Biochemist: The target is a putative nucleic acid-binding protein with a PIN domain, from Burkholderiales.

Target sequence: MIPKPPESRLVLVLDTNVCLDLFVFHDPRWASLLAGLQNGTLTAITKNSCRDEWLTVLHYKQLPITDETRPAISAAFDQLIRCTNPDLSSTIKLPICSDPDDQQFMELARDAHATHLITKDKALLKCAKKVAQLGLFQILSPEKFLGSVEF

Starting minibinder: MAKFFEEIYSDAEDEKYYKLARKIVRSWKYDLEQGGEPSPEMERFMKEARKFIREYERERRKQ

Structure prediction before any mutation:
Amino acid sequence: MIPKPPESRLVLVLDTNVCLDLFVFHDPRWASLLAGLQNGTLTAITKNSCRDEWLTVLHYKQLPITDETRPAISAAFDQLIRCTNPDLSSTIKLPICSDPDDQQFMELARDAHATHLITKDKALLKCAKKVAQLGLFQILSPEKFLGSVEF
Amino acid sequence: MAKFFEEIYSDAEDEKYYKLARKIVRSWKYDLEQGGEPSPEMERFMKEARKFIREYERERRKQ
């Protein structure tokens, strides 16, 4: 009997709005997602350009964030979301997202070999079928992702 | 608020914040269409972001 391969590891890319839900608004719908990141059963990644977008958003005055609270929010993200620097020499062409600013999340997921891109963005979600057909990763809403994992 | 508007009138930073605000509003609009309920903080943020977007677009039309 050929030995089974090791358990597959879930590696997630989270878009900026999902990160806001987790770290700023503390949305109870995604408590299991946060718990999985905290206990290490889920791994989440970012890269410099995606992290820069997140950090820029934390200075948006309309958010319930002050100069005194912002460092803790930034630190919580950095503790749970690993910043990677994947090889940029990928040859697989991604579908073009209708919003070019969202392309960076799909590029990260491809280049870092993530298993999932978790997003609330309709433009990204519309790319899910083509990306899955390429064998790269799944694009899911947070609700569908949590419904799809075995707990 | 005044500090935020001061930043939006610098050329490069204005466009960066404008594009980001549009992206965030679009993603949260989709969440609401899927049956999400905004918290008071999120609703306030959305209202202010839409105001900023309208003002930015209006100022660009004057040029």

Structural biologist: The structures and binding effects here are all computed, and only experiments could confirm them.

Biochemist: The first candidate has tyrosine in place of the binder's Lys3, which makes no steady contact, and asparagine in place of Tyr30, which rests on the target's Lys120, Lys122 and Leu125. Keep, cut, or indifferent?

Structural biologist: Indifferent; predicted binding is flat, so the starting design remains the current lead. Tyr3 finds no partner. Asn30 loses the target's Leu125 but hydrogen-bonds to its Lys120 backbone, perhaps an even trade.

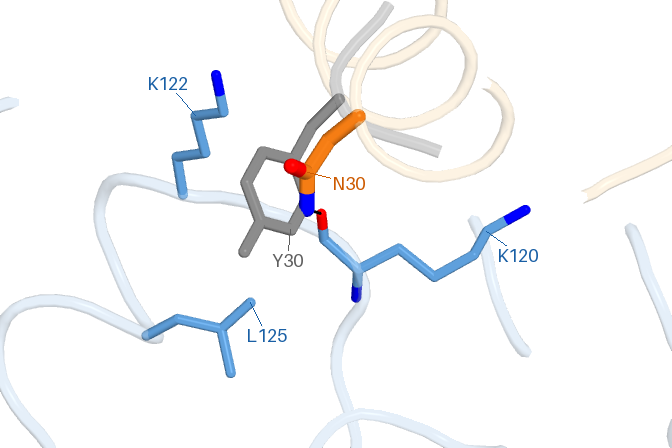
Asparagine (orange) in place of Tyr30 (gray), with the target's Lys120, Lys122 and Leu125 (blue). Each close-up shows one of several predicted models, with close polar atoms joined by dashes; a bond that most other predictions lack is treated as absent in the text.

Biochemist: Consider leucine in place of Glu41, which lies against the target's Pro64. Does it raise, lower, or preserve binding?

Structural biologist: Preserves it, in the prediction. Leucine reaches the target's Phe25 as well as Pro64, but the added hydrophobic contact apparently buys little.

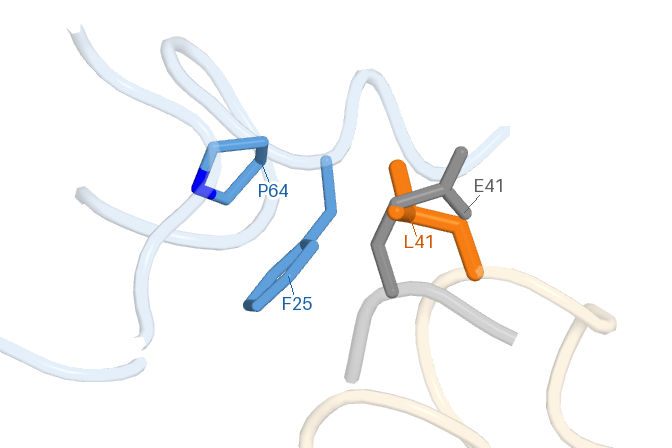
Leucine in place of Glu41, with the target's Phe25 and Pro64.

Biochemist: What's the effect of alanine in place of Tyr30, the ring on the target's Lys120, Lys122 and Leu125?

Structural biologist: Neutral, as modelled. Alanine only grazes the target's Lys122, the binder's Arg26 loses salt bridges to target Asp99 and Asp102, and its Phe4 leaves target Lys61. Even so, the ring seems dispensable.

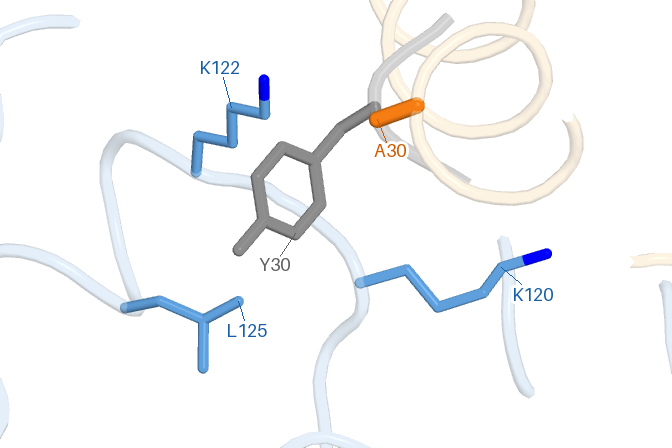
Alanine in place of Tyr30, with the target's Lys120, Lys122 and Leu125.

Biochemist: Give me a call on asparagine in place of that same Tyr30, plus glutamine in place of Met1, which brushes the target's Gln62.

Structural biologist: Indifferent; computed binding is level. Gln1 holds no contact, and Asn30 again bonds to the target's Lys120 backbone and leans on Lys122, possibly making up for the ring.

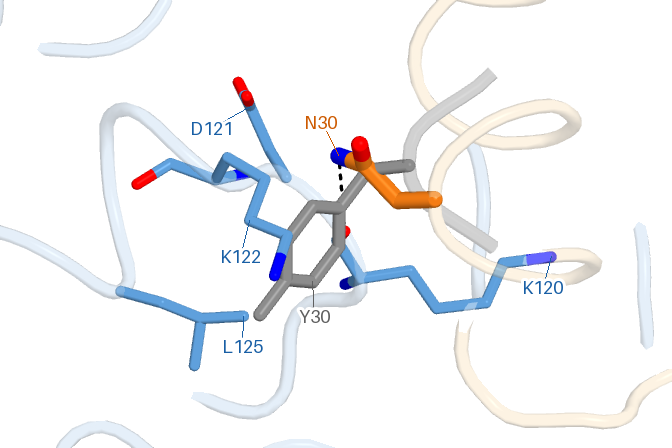
Asparagine in place of Tyr30, with the target's Lys120, Asp121, Lys122 and Leu125.

Biochemist: Take histidine in place of Ser27, which sits against the target's Asn17. Does binding rise, fall, or hold?

Structural biologist: It's predicted to hold, but the pose is uncertain, so I can't say what histidine touches. The current lead stays.

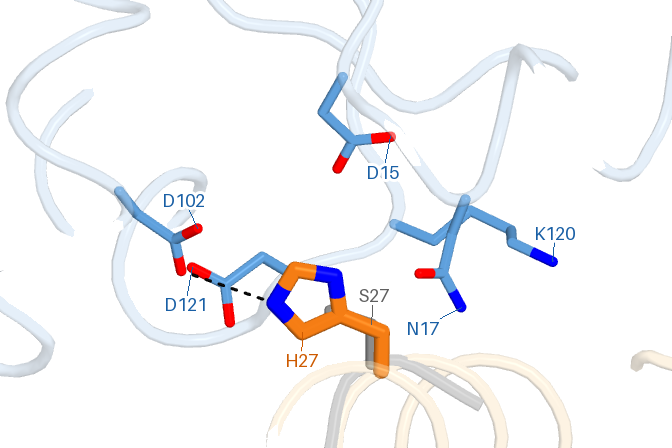
Histidine in place of Ser27, with the target's Asn17, Lys120 and Asp121.

Biochemist: What's the effect of tyrosine in place of both Ala21 and Lys23? The alanine touches the target's Tyr60; the lysine forms salt bridges with its Glu53 and Asp102 and bonds to the Asp101 backbone.

Structural biologist: Negative, by prediction, with no reliable pose. Losing a positive charge among acids could hurt, as could crowding at position 21; the pair doesn't separate them.

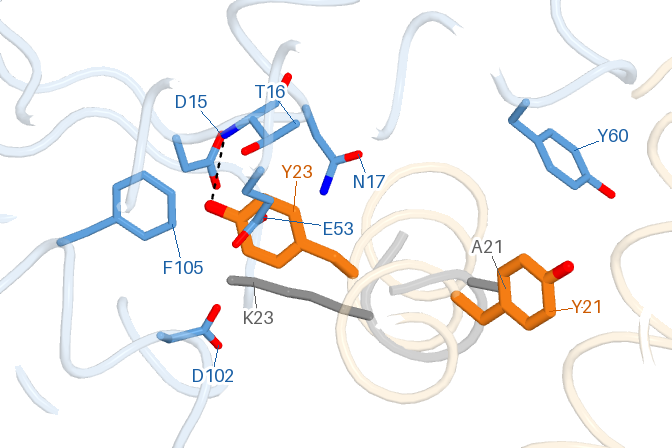
Tyrosines in place of Ala21 and Lys23, with the target's Glu53, Tyr60 and Asp102.

Biochemist: Your call on arginine in place of the uninvolved Lys3, and alanine in place of the binder's Leu20, which covers the target's Glu53, Thr56 and Val57?

Structural biologist: Indifferent; expected binding hardly moves. Arg3 stays unengaged, Ala20 touches the target's Tyr60 instead, and the binder's Tyr17 leaves target Thr56. The contacts don't explain why this costs so little.

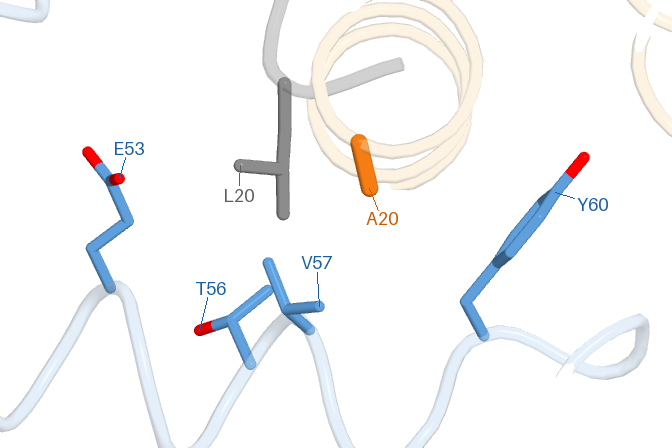
Alanine in place of the binder's Leu20, with the target's Glu53, Thr56, Val57 and Tyr60.

Biochemist: Consider arginine in place of Lys19, which skims the target's Asp101, and tyrosine in place of Trp28, which lies on its Phe25. Is binding raised, lowered, or preserved?

Structural biologist: Raised, in the model, and this becomes the current lead. Arg19 forms a salt bridge with the target's Asp101, while Tyr28 only grazes its Asn17 and the binder's Phe4 leaves target Lys61. The bridge is a plausible cause, though neither mutation is isolated.

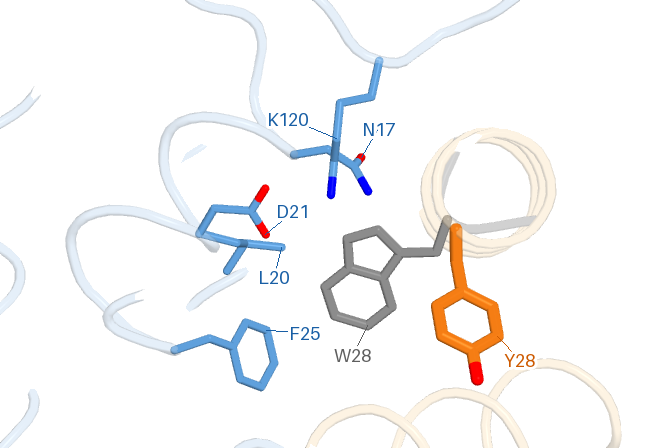
Tyrosine in place of Trp28, with the target's Asn17, Asp21 and Phe25.

Biochemist: A verdict on tyrosine in place of Ser27, now nestled against the target's Asn17 and Lys120?

Structural biologist: Negative, the prediction says, and the pose is unreliable. Tyrosine may be too large here, although the smaller histidine ring appeared tolerable.

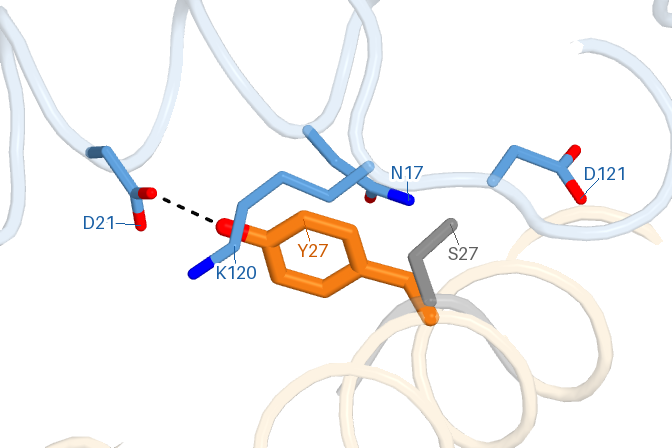
Tyrosine in place of Ser27, with the target's Asn17, Asp21, Lys120 and Asp121.

Biochemist: Keep, cut, or indifferent on arginine in place of Lys23, which pairs with the target's Glu53 and Asp102?

Structural biologist: Keep; predicted binding improves, and it joins the current lead. Arginine retains those bridges and also lies against the target's Asp99 and Asp101. Its broad guanidinium group probably suits this acidic cluster better than lysine's compact amine.

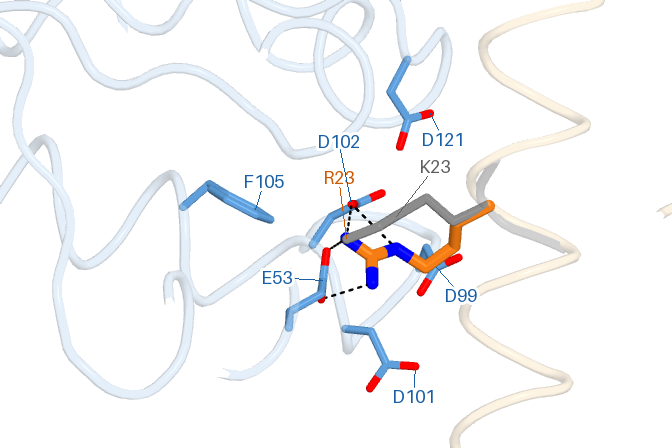
Arginine in place of Lys23, with the target's Glu53, Asp99, Asp101 and Asp102.

Biochemist: Consider proline in place of Tyr30, currently resting on the target's Lys122 and Leu125. What happens to binding?

Structural biologist: The model lowers it sharply and gives no trustworthy pose. Since alanine is tolerated, I suspect the backbone: proline lacks an amide hydrogen and could distort the binder's second helix.

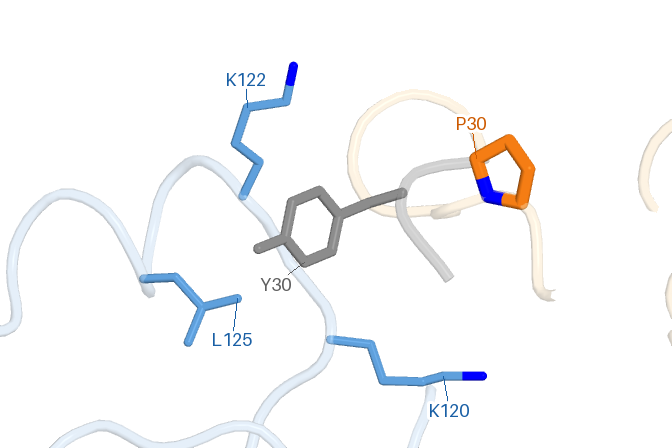
Proline in place of Tyr30, laid onto the earlier pose, with the target's Lys120, Lys122 and Leu125.

Biochemist: And the effect of glutamate in place of Arg19, the partner of the target's Asp101?

Structural biologist: Strongly negative, as computed. Glu19 has no steady contact, probably because Asp101 repels it. The binder's Arg23 gains a bridge to target Asp99, but its Tyr17, Leu20 and Ala21 lose contacts with target Tyr60.

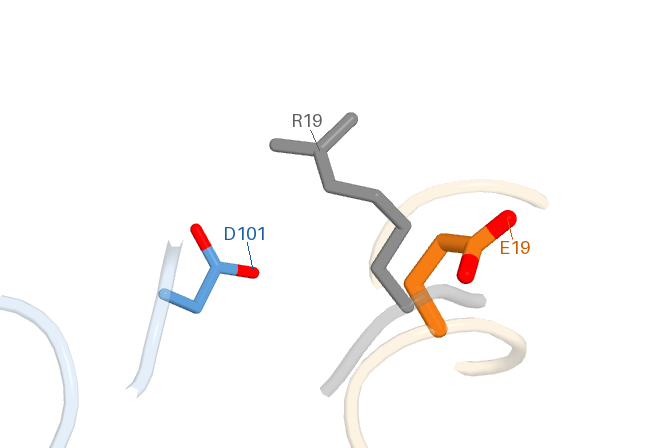
Glutamate in place of Arg19, with the target's Asp101.

Biochemist: Give me a call on lysine in place of Arg26, which bridges to the target's Asp99, Asp102 and Asp121, plus glutamine in place of Gly36, a loop residue just touching its Arg29.

Structural biologist: Cut; predicted binding is far worse. Lys26 keeps only the target's Asp99, and Gln36 settles against its Arg29. The binder's Arg23 and Ser27 gain hydrogen bonds, but those Tyr60 contacts go again. Lysine probably can't span the acids, though losing a flexible glycine may also matter.

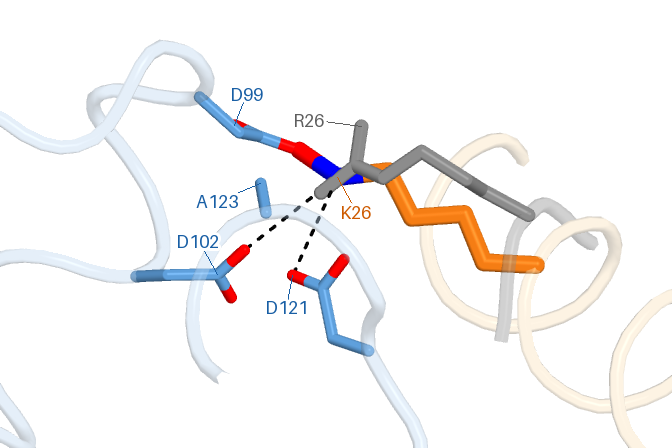
Lysine in place of Arg26, with the target's Asp99, Asp102 and Asp121.

Biochemist: Does alanine in place of Phe5, a first-helix residue against the target's Tyr60, raise, lower, or preserve binding?

Structural biologist: Preserves it, by the calculation. Alanine makes no lasting contact, which suggests that ring is peripheral.

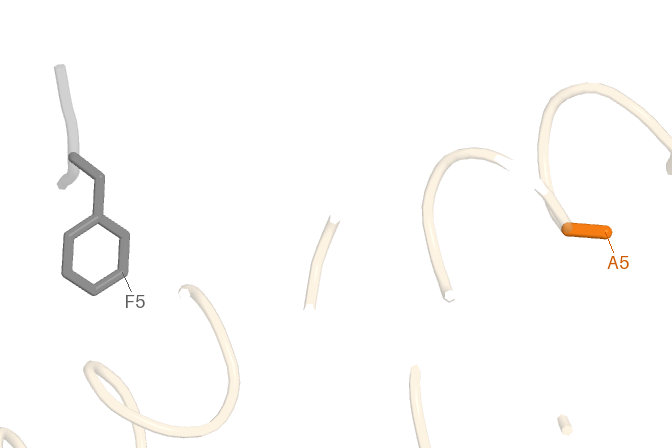
Alanine in place of Phe5, with the old binder laid onto the new pose and no target residue close enough to draw.

Biochemist: What's the effect of glutamine in place of Asp31? It forms salt bridges with the target's Arg29 and Lys120, but sits near its like-charged Asp21 and Asp27.

Structural biologist: Very negative in the prediction, with no dependable pose. Those bridges presumably outweigh the repulsion, and neutral glutamine can't replace them.

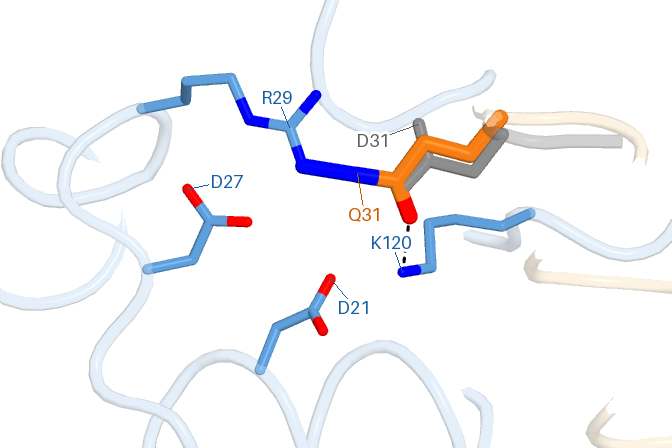
Glutamine in place of Asp31, with the target's Asp21, Asp27, Arg29 and Lys120.

Biochemist: Your call on alanine in place of Ser27, next to the target's Asn17 and Lys120?

Structural biologist: Keep; modelled binding improves, so this is now the current lead. Alanine keeps those neighbours and adds the target's Asp121. It likely fits snugly, with no hydroxyl to desolvate, and it favors a helix.

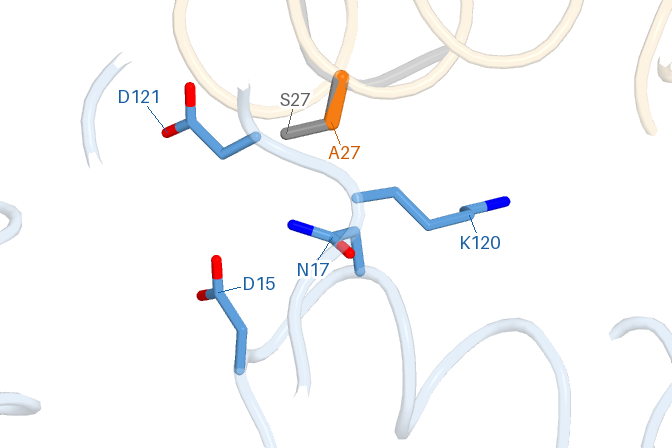
Alanine in place of Ser27, with the target's Asn17, Lys120 and Asp121.

Biochemist: Consider glutamine in place of Met1 and serine in place of Ala2, where neither original residue steadily touches the target. Up, down, or unchanged?

Structural biologist: Unchanged, as predicted. Neither new residue engages either, so this end seems to lie outside the interface.

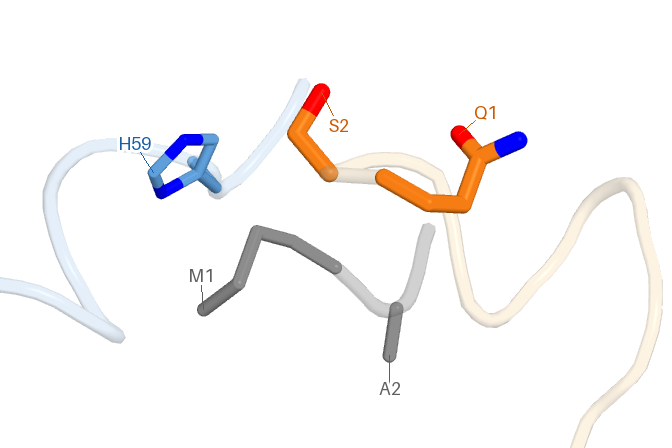
Glutamine and serine in place of Met1 and Ala2, with the old binder laid onto the new pose and the target's His59 shown.

Biochemist: What's the effect of tyrosine in place of Arg19, which bridges to the target's Asp101, with aspartate in place of Tyr30, on its Lys122 and Leu125?

Structural biologist: Heavily negative, by the model, and the pose shifts. Tyr19 finds no partner. Asp30 bonds to the target's Lys122 backbone but sits near its Asp121. The binder's Lys16 and Glu33 pick up contacts, while the second helix loses its hold on target Tyr60. The missing bridge and the repulsion could each contribute.

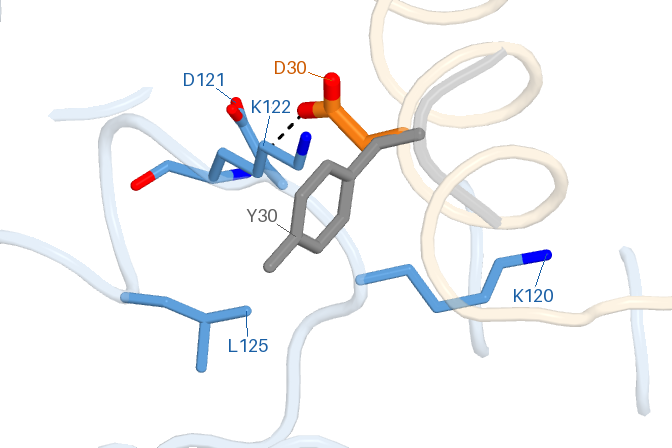
Aspartate in place of Tyr30, with the target's Lys120, Asp121, Lys122 and Leu125.

Biochemist: Give me a call on asparagine in place of that Tyr30, with glutamine in place of Met42, which rests on the target's Phe25.

Structural biologist: Keep; computed binding improves, making this the current lead. Asn30 bonds to the target's Lys120 backbone. Gln42 stays on its Phe25 and hydrogen-bonds to its Asp21 and Asp27, and the binder's Asp31 is no longer close to Asp27. Earlier Asn30 candidates were flat, so I suspect glutamine, but it never appears alone.

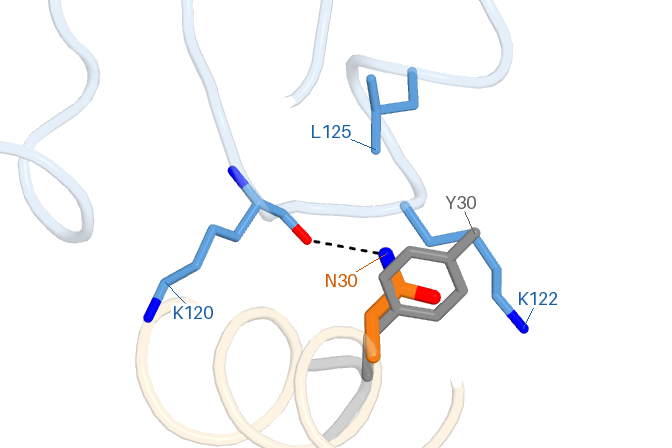
Asparagine in place of Tyr30, with the target's Lys120, Lys122 and Leu125.

Biochemist: Which design is best overall?

Structural biologist: That one, carrying Arg19, Arg23, Ala27, Tyr28, Asn30 and Gln42. Its predicted binding is far better than the starting design's, and its modelled interface is confident.

Final sequence: MAKFFEEIYSDAEDEKYYRLARRIVRAYKNDLEQGGEPSPEQERFMKEARKFIREYERERRKQ

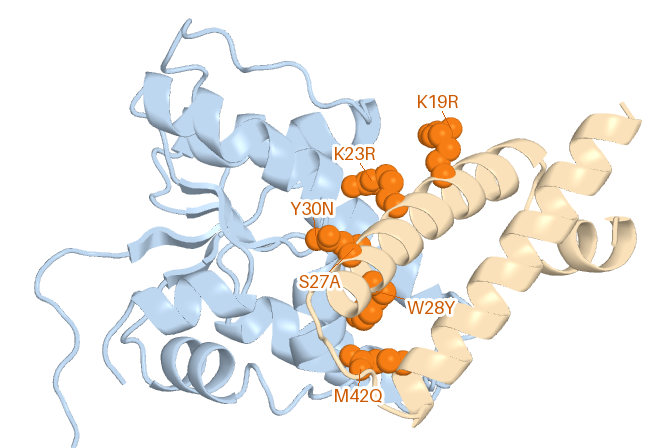
The final complex, with the target pale blue, the binder pale orange and side chains that differ from the start as orange spheres.

Biochemist: So what does this target want from a binder?

Structural biologist: The predictions favor a second helix that matches its charges. Arginines at binder positions 19, 23 and 26 meet the target's acidic patch of Glu53, Asp99, Asp101, Asp102 and Asp121, while aspartate at 31 pairs with its Arg29 and Lys120. Between them, position 27 does best with a small alanine.

Around the target's Phe25, they favor side chains that both pack and hydrogen-bond: in the final model, the binder's Tyr28 and Gln42 each touch that ring and bond to target Asp21, though both arrived alongside other mutations. The binder's Tyr17, Leu20, Ala21 and Phe45 meet the target's Tyr60, and several weaker candidates lose contacts there. Position 30 accepts tyrosine, alanine or asparagine, and the binder's first few residues seem to matter little.

The predictions argue against an acid at 19, tyrosine at 27, proline at 30 and glutamine at 31. With less certainty, because the mutations came in pairs, they also discourage tyrosine at 19, 21 or 23, lysine at 26 and aspartate at 30.